Designing a Minibinder for a Dabb Family Protein

The target is a Dabb family protein from Ahrensia kielensis, or possibly one domain of it: MPQIEHCVFFKRAIKVSDNEIAKVMEKLASITERLNGASNFRSGTNISPEGLHQNFLDGFIIQFDDVAARDAYLVDDEHKLAGAMLVELINGGVDGLIVFDLPIISA

The starting design is a minibinder of 77 residues: MEKTEEEKKEEEKEESMKRLRAIMQMVKSHQSDKEKYEKYKEDVKELIKGVKKRGISEDDPDFKEFIREMKEFFGLN

Structure prediction before any mutation:
Amino acid sequence: MPQIEHCVFFKRAIKVSDNEIAKVMEKLASITERLNGASNFRSGTNISPEGLHQNFLDGFIIQFDDVAARDAYLVDDEHKLAGAMLVELINGGVDGLIVFDLPIISA
Amino acid sequence: MEKTEEEKKEEEKEESMKRLRAIMQMVKSHQSDKEKYEKYKEDVKELIKGVKKRGISEDDPDFKEFIREMKEFFGLN
């Protein structure tokens, strides 16, 4: 089974501070450290100059060993709470959220 | 099929209240786990602040009930 890069990009709501985002990112990082098969939490903001971001300017990525690890994350109670907290910081709720689960493919 | 702005807002509110009710049930299911109780207490406080900031009225009956139940469960003001 290939490793999965779980990529989440979102539109930050008006007047949401870097600190408010950081608090939720810290919680997601903590969840990543706790769950077996989850690793390498990374978050940041867009620095691409190409203007192709569609206003999804914040994001994070989590590596999963396989689909089962990704599925365990999706049903984790702490993740559900952190997800609810994140949605409240997003412009447009779920319409301001893009989720990509990318299987890592060797050439 | 295009939805009106009013229909979109009502759906977003219903989705939000569904998430809050699910969180309430999950939090209560861990009531005997002291570490989770204390951790979730702080997280729920932040969640309530976020919901208020994003425009669900404190007078909304569903949100008011959620706040009341969480304050009672966690012993908050």
């Amino acid at each position: 089974m290939p490793q999965i890069e779980h990529c989440v990009f979102f539109k930050r709501a008006i007047k949401v501070s870097d600190n408010e985002i950081a608090k939720v990112m810290e919680k997601l990082a903590s969840i990543t450290e706790r769950l077996n098969g989850a690793s390498n939490f990374r978050s940041g903001t867009n620095i691409s100059p190409e203007g192709l971001h569609q206003n999804f300017l914040d994001g994070f990525i989590i590596q999963f060993d396989d689909v089962a690890a990704r599925d365990a994350y999706l049903v984790d109670d702490e993740h559900k709470l952190a997800g609810a907290m994140l949605v409240e910081l997003i412009n447009g709720g779920v319409d301001g959220l893009i989720v990509f689960d990318l299987p890592i493919i060797s050439a | 099929m295009e939805k009106t702005e009013e229909e979109k807002k009502e759906e977003e509110k219903e989705e939000s209240m569904k998430r809050l009710r699910a969180i309430m049930q999950m939090v209560k299911s861990h009531q005997s786990d002291k570490e989770k109780y204390e951790k979730y207490k702080e997280d729920v406080k932040e969640l309530i602040k976020g919901v208020k900031k994003r425009g669900i009225s404190e007078d909304d009956p569903d949100f008011k009930e959620f706040i009341r139940e969480m304050k009672e469960f966690f012993g908050l003001n």

The site is mostly helical. Target residues L81, A84, M85 and V87 form a nonpolar strip, with D77, E78 and K80 at one end, E88 at the other, and E20 and K27 alongside. From helix 1 of the binder, R19 lies against target V87 and I23 against K80, L81 and A84, while M26 and H30 meet D77. From helix 2, Y40, D43 and L47 cover the strip, and V51 and R54 rest on target E88. Binder K39, D43 and K53 form salt bridges with target E78, K27 and E20, respectively.

All structures and outcomes here are model predictions, and none comes from an experiment. Each step makes one or more swaps in the template, the best binder so far, and is judged against it.

Step 1. The double swap I23Q/R54V ranks far worse than the starting design. Binder I23 had lain against target K80, L81 and A84, and R54 against E88, but the variant cannot be placed reliably on the target. A polar amide may suit the nonpolar strip poorly, and valine lacks the reach of arginine, so either swap could be responsible.

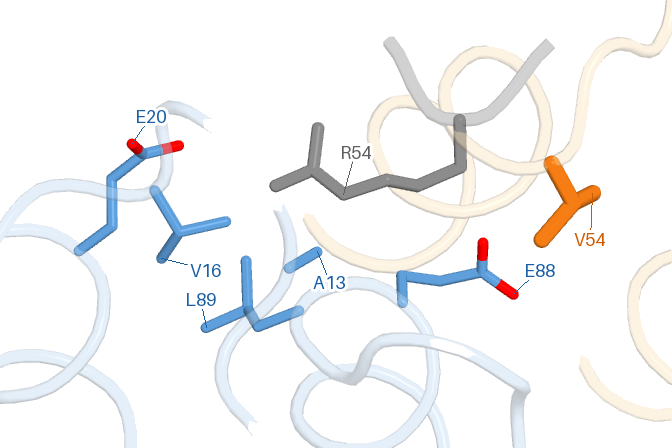
R54V near target E20, E88 and L89, with the variant laid onto the earlier pose, the old side chain gray, the new one orange and target residues blue. These views use one predicted model apiece and draw its polar contacts as dashes; the discussion ignores those that don't recur across predictions.

Step 2. K39I ranks far better and becomes the template. The lysine's salt bridge to target E78 disappears, and the isoleucine makes no steady contact in its place. Elsewhere, binder K3 pairs with target D95 and binder E12 hydrogen-bonds to the backbone of G92, although binder E11 brings a like charge near D95. Position 39 seems to suit a nonpolar side chain, but its own contacts do not explain so large a gain.

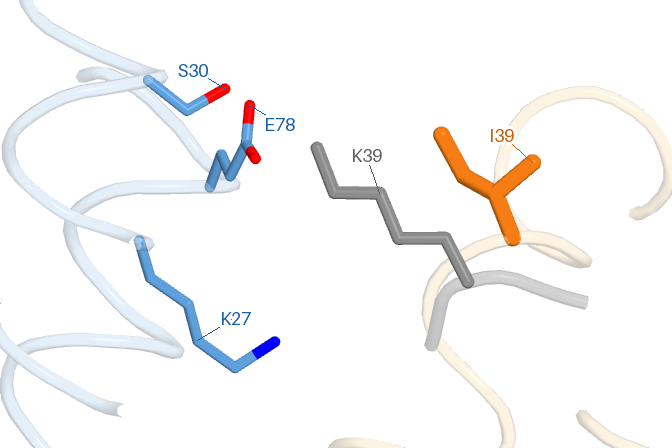
K39I beside target K27, S30 and E78.

Step 3. With E15R/I23M, the design ranks far worse. In the template, binder E15 touches target V87, G93 and V94, and I23 touches L81. Reversing one charge while reshaping the nonpolar side chain leaves no dependable model of the complex, and this step alone cannot separate the two effects.

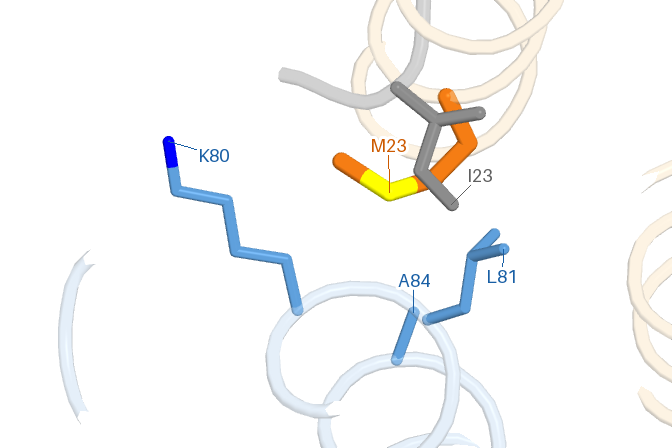
I23M with target K80, L81 and A84.

Step 4. The single swap M24F also ranks far worse. Binder M24 has no lasting contact with the target, yet the variant's placement becomes uncertain. Interface contacts offer no explanation, though a rigid ring might disturb the packing of the binder's own helices.

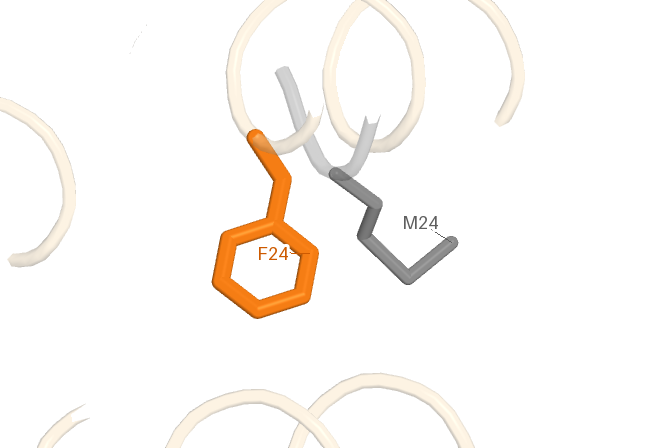
M24F, with the variant laid onto the earlier pose and no target residue close enough to draw.

Step 5. Y40R/D43Y/K53W ranks far worse, and the template stays. Binder Y40 had covered target E78 and L81, D43 had touched L81 and M85 while pairing with K27, and K53 had paired with E20. No clear binding mode emerges for the variant. Plausible causes include a new charge beside target L81 and the replacement of two salt-bridging residues by bulky rings.

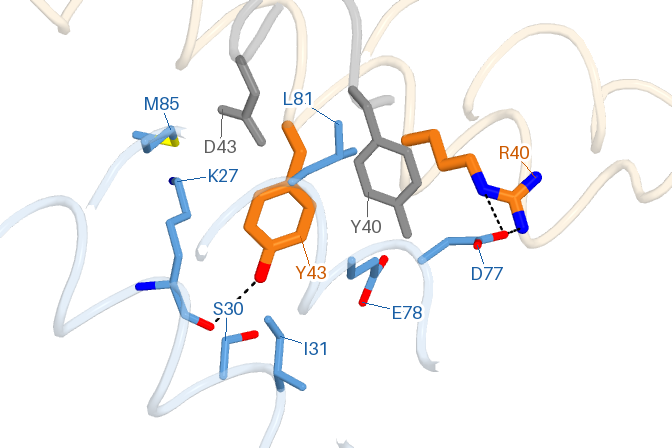
D43Y and Y40R among target K27, E78, L81 and M85.

Step 6. Taken alone, I23M ranks far worse. Methionine keeps the contact with target L81 and adds A84, while binder R19 and R54 gain salt bridges to target E88 and E20. However, the contacts with target D95 and G92 that appeared in step 2 are lost. The cost may therefore lie in how helix 1 sits as a whole in this template.

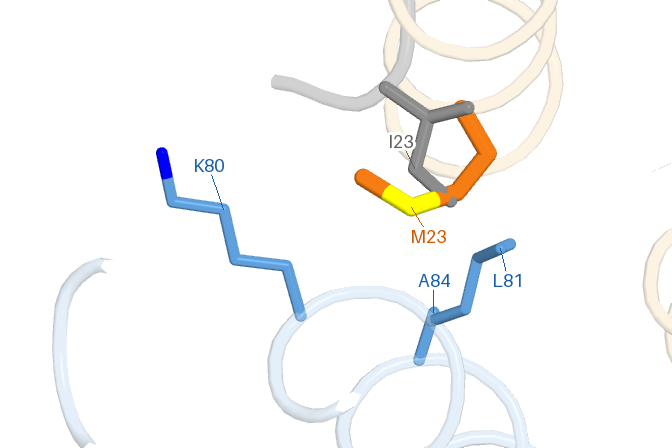
I23M facing target K80, L81 and A84.

Step 7. M26I/G50I/K53N ranks better, and all three swaps are carried forward. Where binder M26 touched only target D77, I26 also reaches K80 and L81. Binder G50 had only grazed target E88, whereas I50 lies against M85, E88 and L89. Binder N53 gives up the salt bridge to target E20. The binder also shifts, releasing target D95 and G92 as its R19 pairs with E88, I23 reaches A84 and I39 meets E78. Wider nonpolar coverage probably helps, although no single swap can be credited.

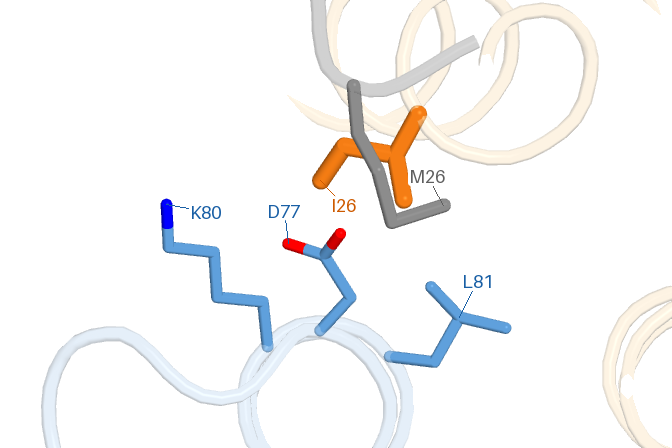
M26I beside target D77, K80 and L81.

Step 8. On the new template, I23M ranks about the same and is not kept. Both side chains touch target L81 and A84. Binder R19 and L47 gain contact with A84, while I39 loses target E78. The contrast with step 6 shows that a swap's effect depends on its background, perhaps here because the contacts with target D95 and G92 are already gone.

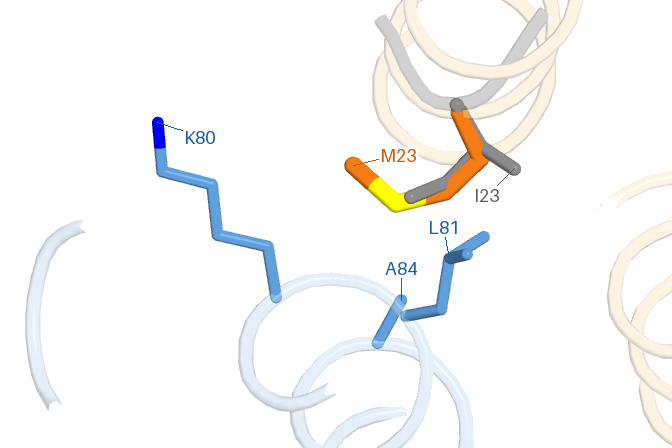
I23M next to target K80, L81 and A84.

Step 9. E15R/I23M leaves the ranking essentially unchanged, so the template stands. Binder M23 adds target K80 to L81 and A84, and position 15 has no steady contact with either charge. That position had touched the target in step 3, which may be part of why the same pair was costly then.

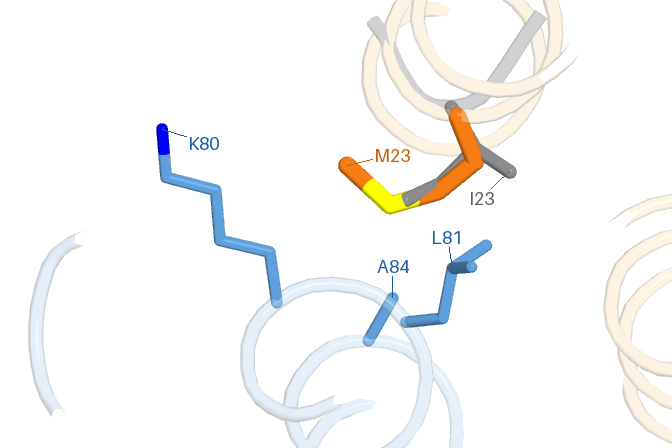
I23M and nearby target residues K80, L81 and A84.

Step 10. For R19K/I23E, the ranking is far worse. Binder R19 had rested on target V87 and paired with E88, and I23 had covered L81 and A84. The variant finds no reliable position. Burying a carboxylate against nonpolar residues is usually costly, which makes I23E a suspect, but the shorter lysine may contribute.

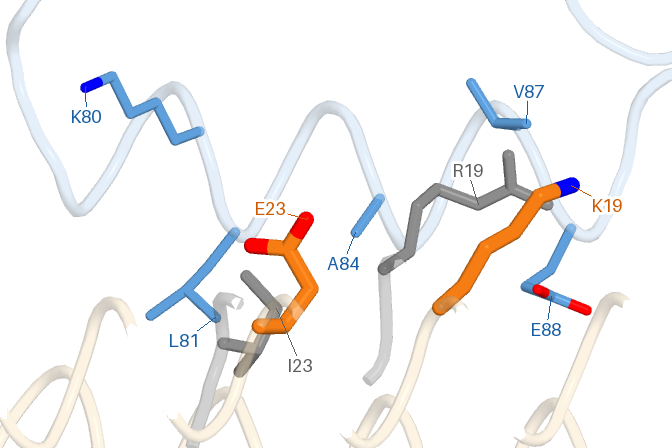
I23E and R19K with target L81, A84, V87 and E88.

Step 11. I23L/I39A/D43P ranks far worse. The swaps alter the binder's contacts with target L81 and A84 at position 23, E78 at 39, and K27, L81 and M85 at 43, and the resulting complex is too uncertain to read. Proline cannot form the salt bridge to K27 and tends to break helices, so it is a plausible cause, though untested alone.

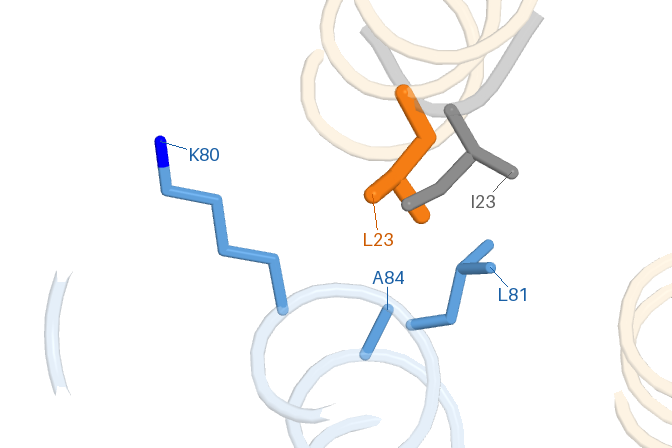
I23L beside target K80, L81 and A84.

Step 12. The pair I23M/Y40L ranks better and becomes the template. Binder L40 keeps the tyrosine's contacts with target E78 and L81 and adds D77, while M23 adds K80. Binder R19 and L47 reach target A84, although binder K36 now sits near the like charge of target R34. Since I23M alone changed little in step 8, the gain appears to need Y40L, by itself or together with methionine. The smaller leucine may fit more snugly beside target L81.

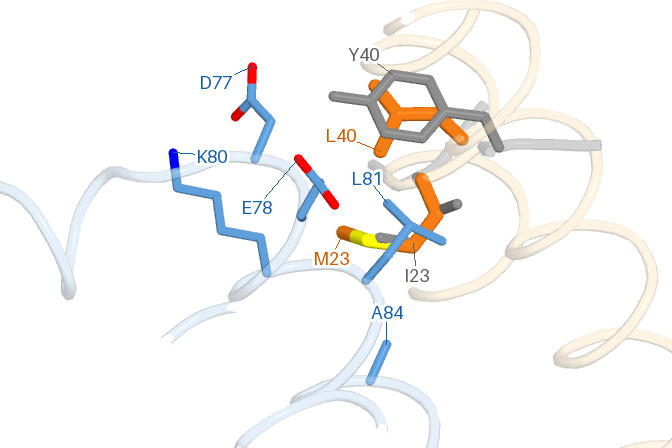
Y40L and I23M with target D77, E78, K80, L81 and A84.

Step 13. R19K/K36M/R54K ranks worse. At binder position 19, lysine keeps target A84 but loses V87 and the salt bridge to E88. Binder M36 relieves the repulsion from target R34 but forfeits a salt bridge to E78. Binder K54 trades a hydrogen bond to the backbone of target I14 for a salt bridge to E88. Together, the losses seem to outweigh the gains.

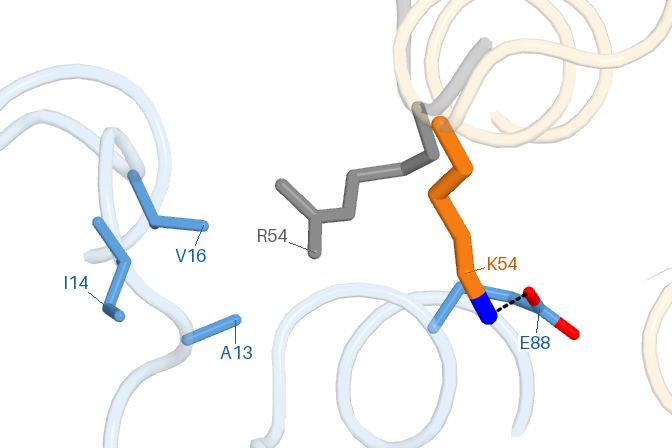
R54K near target A13, I14, V16 and E88.

Step 14. E46T ranks level with the template and is set aside. Threonine touches target M85 as glutamate did, which suggests that this contact needs neither a charge nor a long side chain.

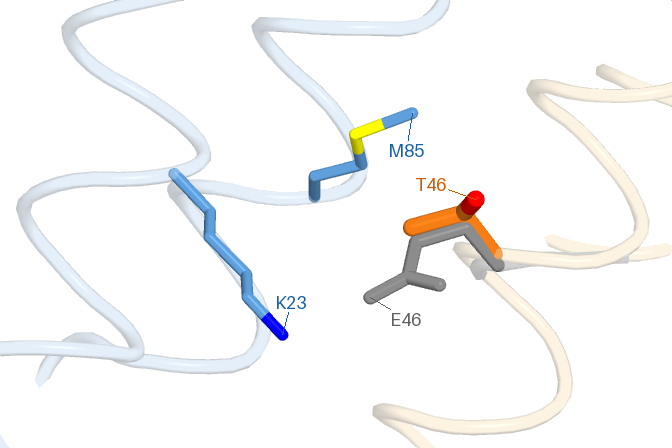
E46T beside target K23 and M85.

Step 15. With I26E/L40I/D43G, the design ranks far worse. Binder I26, L40 and D43 all border target L81 in the template, and the variant has no trustworthy placement. Glutamate may be repelled by target D77, isoleucine branches differently from leucine, and glycine removes the salt bridge to target K27 while tending to loosen a helix. Any of these could matter.

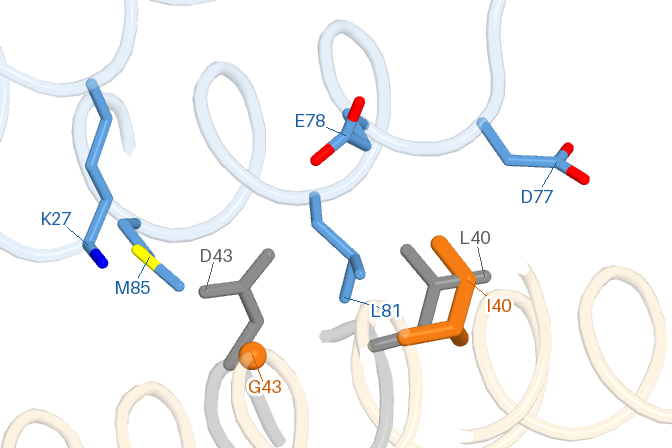
L40I and D43G among target K27, E78, L81 and M85.

Step 16. S57G makes no real difference to the ranking and is not adopted. This binder loop position has no steady contact with the target before or after the swap.

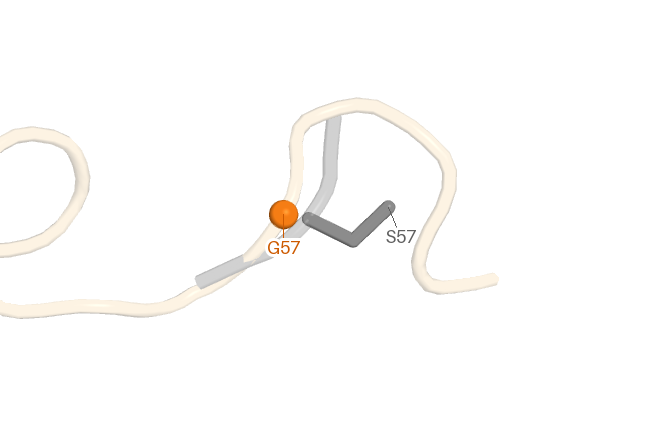
S57G, with no target residue near enough to show.

Step 17. E15R/Q31E/E72D ranks about the same, leaving the template in place. These binder residues lie in helix 1, a loop and helix 3, respectively. None engages the target steadily in either form, which probably explains the tolerance.

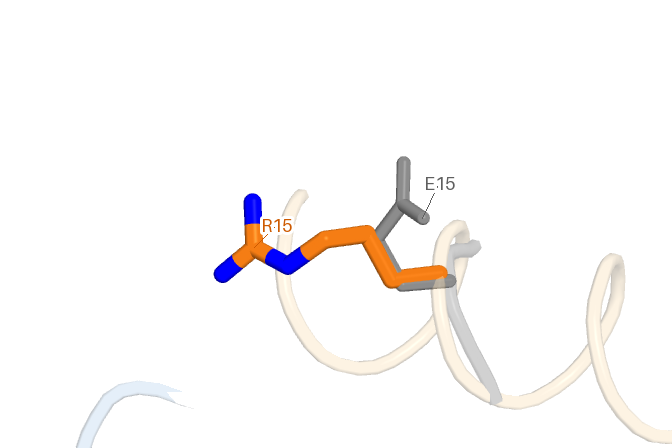
E15R, with no target residue within drawing range.

Step 18. M17F/M23I/H30Y ranks far worse. Binder position 17 stays off the interface, I23 loses target K80, and Y30 lies against D77 while preserving the hydrogen bond to it. Binder V27 gains target L81, but I26, I39 and L40 lose L81, E78 and D77, respectively. The larger rings may unsettle the neighboring packing, although the three swaps cannot be disentangled.

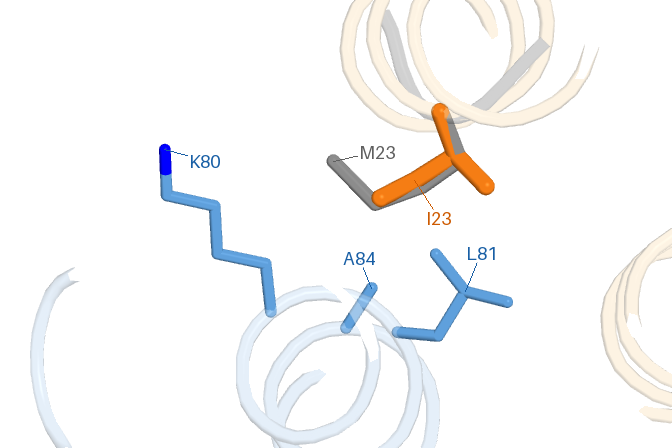
M23I with target K80, L81 and A84.

Step 19. S32G/E46T ranks on a par with the template and is not retained. Binder loop position 32 makes no steady target contact either way, and T46 again preserves the contact with target M85.

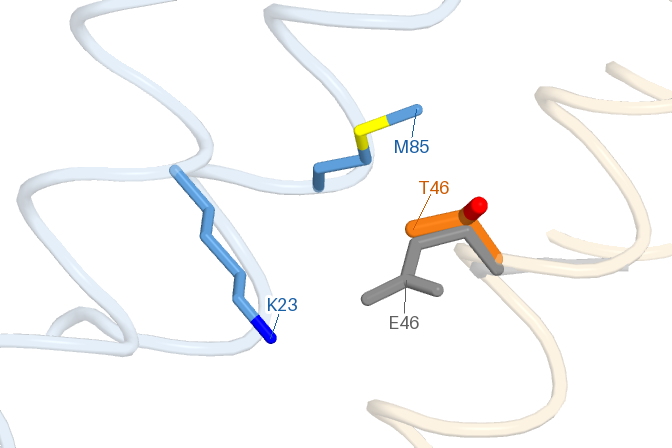
E46T near target K23 and M85.

The best design is the template from step 12, which carries I23M/M26I/K39I/Y40L/G50I/K53N. It ranks far better than the start, and its interface is predicted with confidence.

Its sequence is: MEKTEEEKKEEEKEESMKRLRAMMQIVKSHQSDKEKYEILKEDVKELIKIVKNRGISEDDPDFKEFIREMKEFFGLN

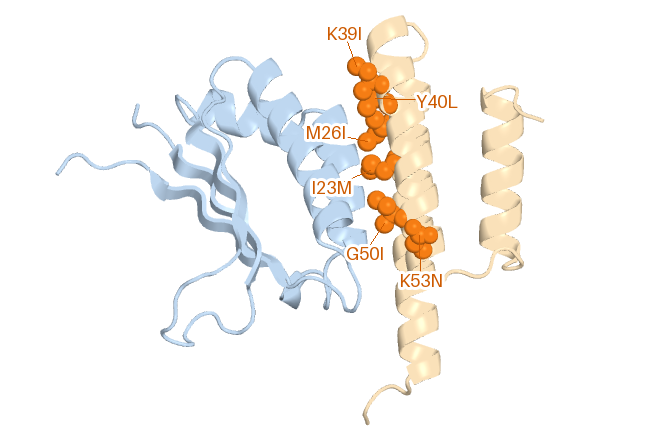
The final complex, with the target pale blue, the binder pale orange and side chains that differ from the start as orange spheres.

The predictions favor a binder that covers the target's L81, A84 and M85 with nonpolar side chains from two helices. Binder M23, I26, L40, L47 and I50 supply that cover. Isoleucine is favored over lysine at binder position 39, and leucine over tyrosine at 40, at least alongside M23. At position 23, whether methionine serves as well as isoleucine depends on the rest of the design.

Around this center, the favored design has complementary polar groups. Binder D43 pairs with target K27, R19 with E88 and K36 with E78, while binder S16, H30 and R54 hydrogen-bond to target E88, D77 and the backbone of I14. In this final background, binder positions 15, 31, 32, 46, 57 and 72 tolerate the swaps tried.

The predictions disfavor phenylalanine at binder position 24. On the weaker evidence of combined swaps, they also argue against polar or charged residues at 23, 26 and 40, replacing D43, putting larger rings at 17 and 30, and exchanging R19, K36 and R54 together.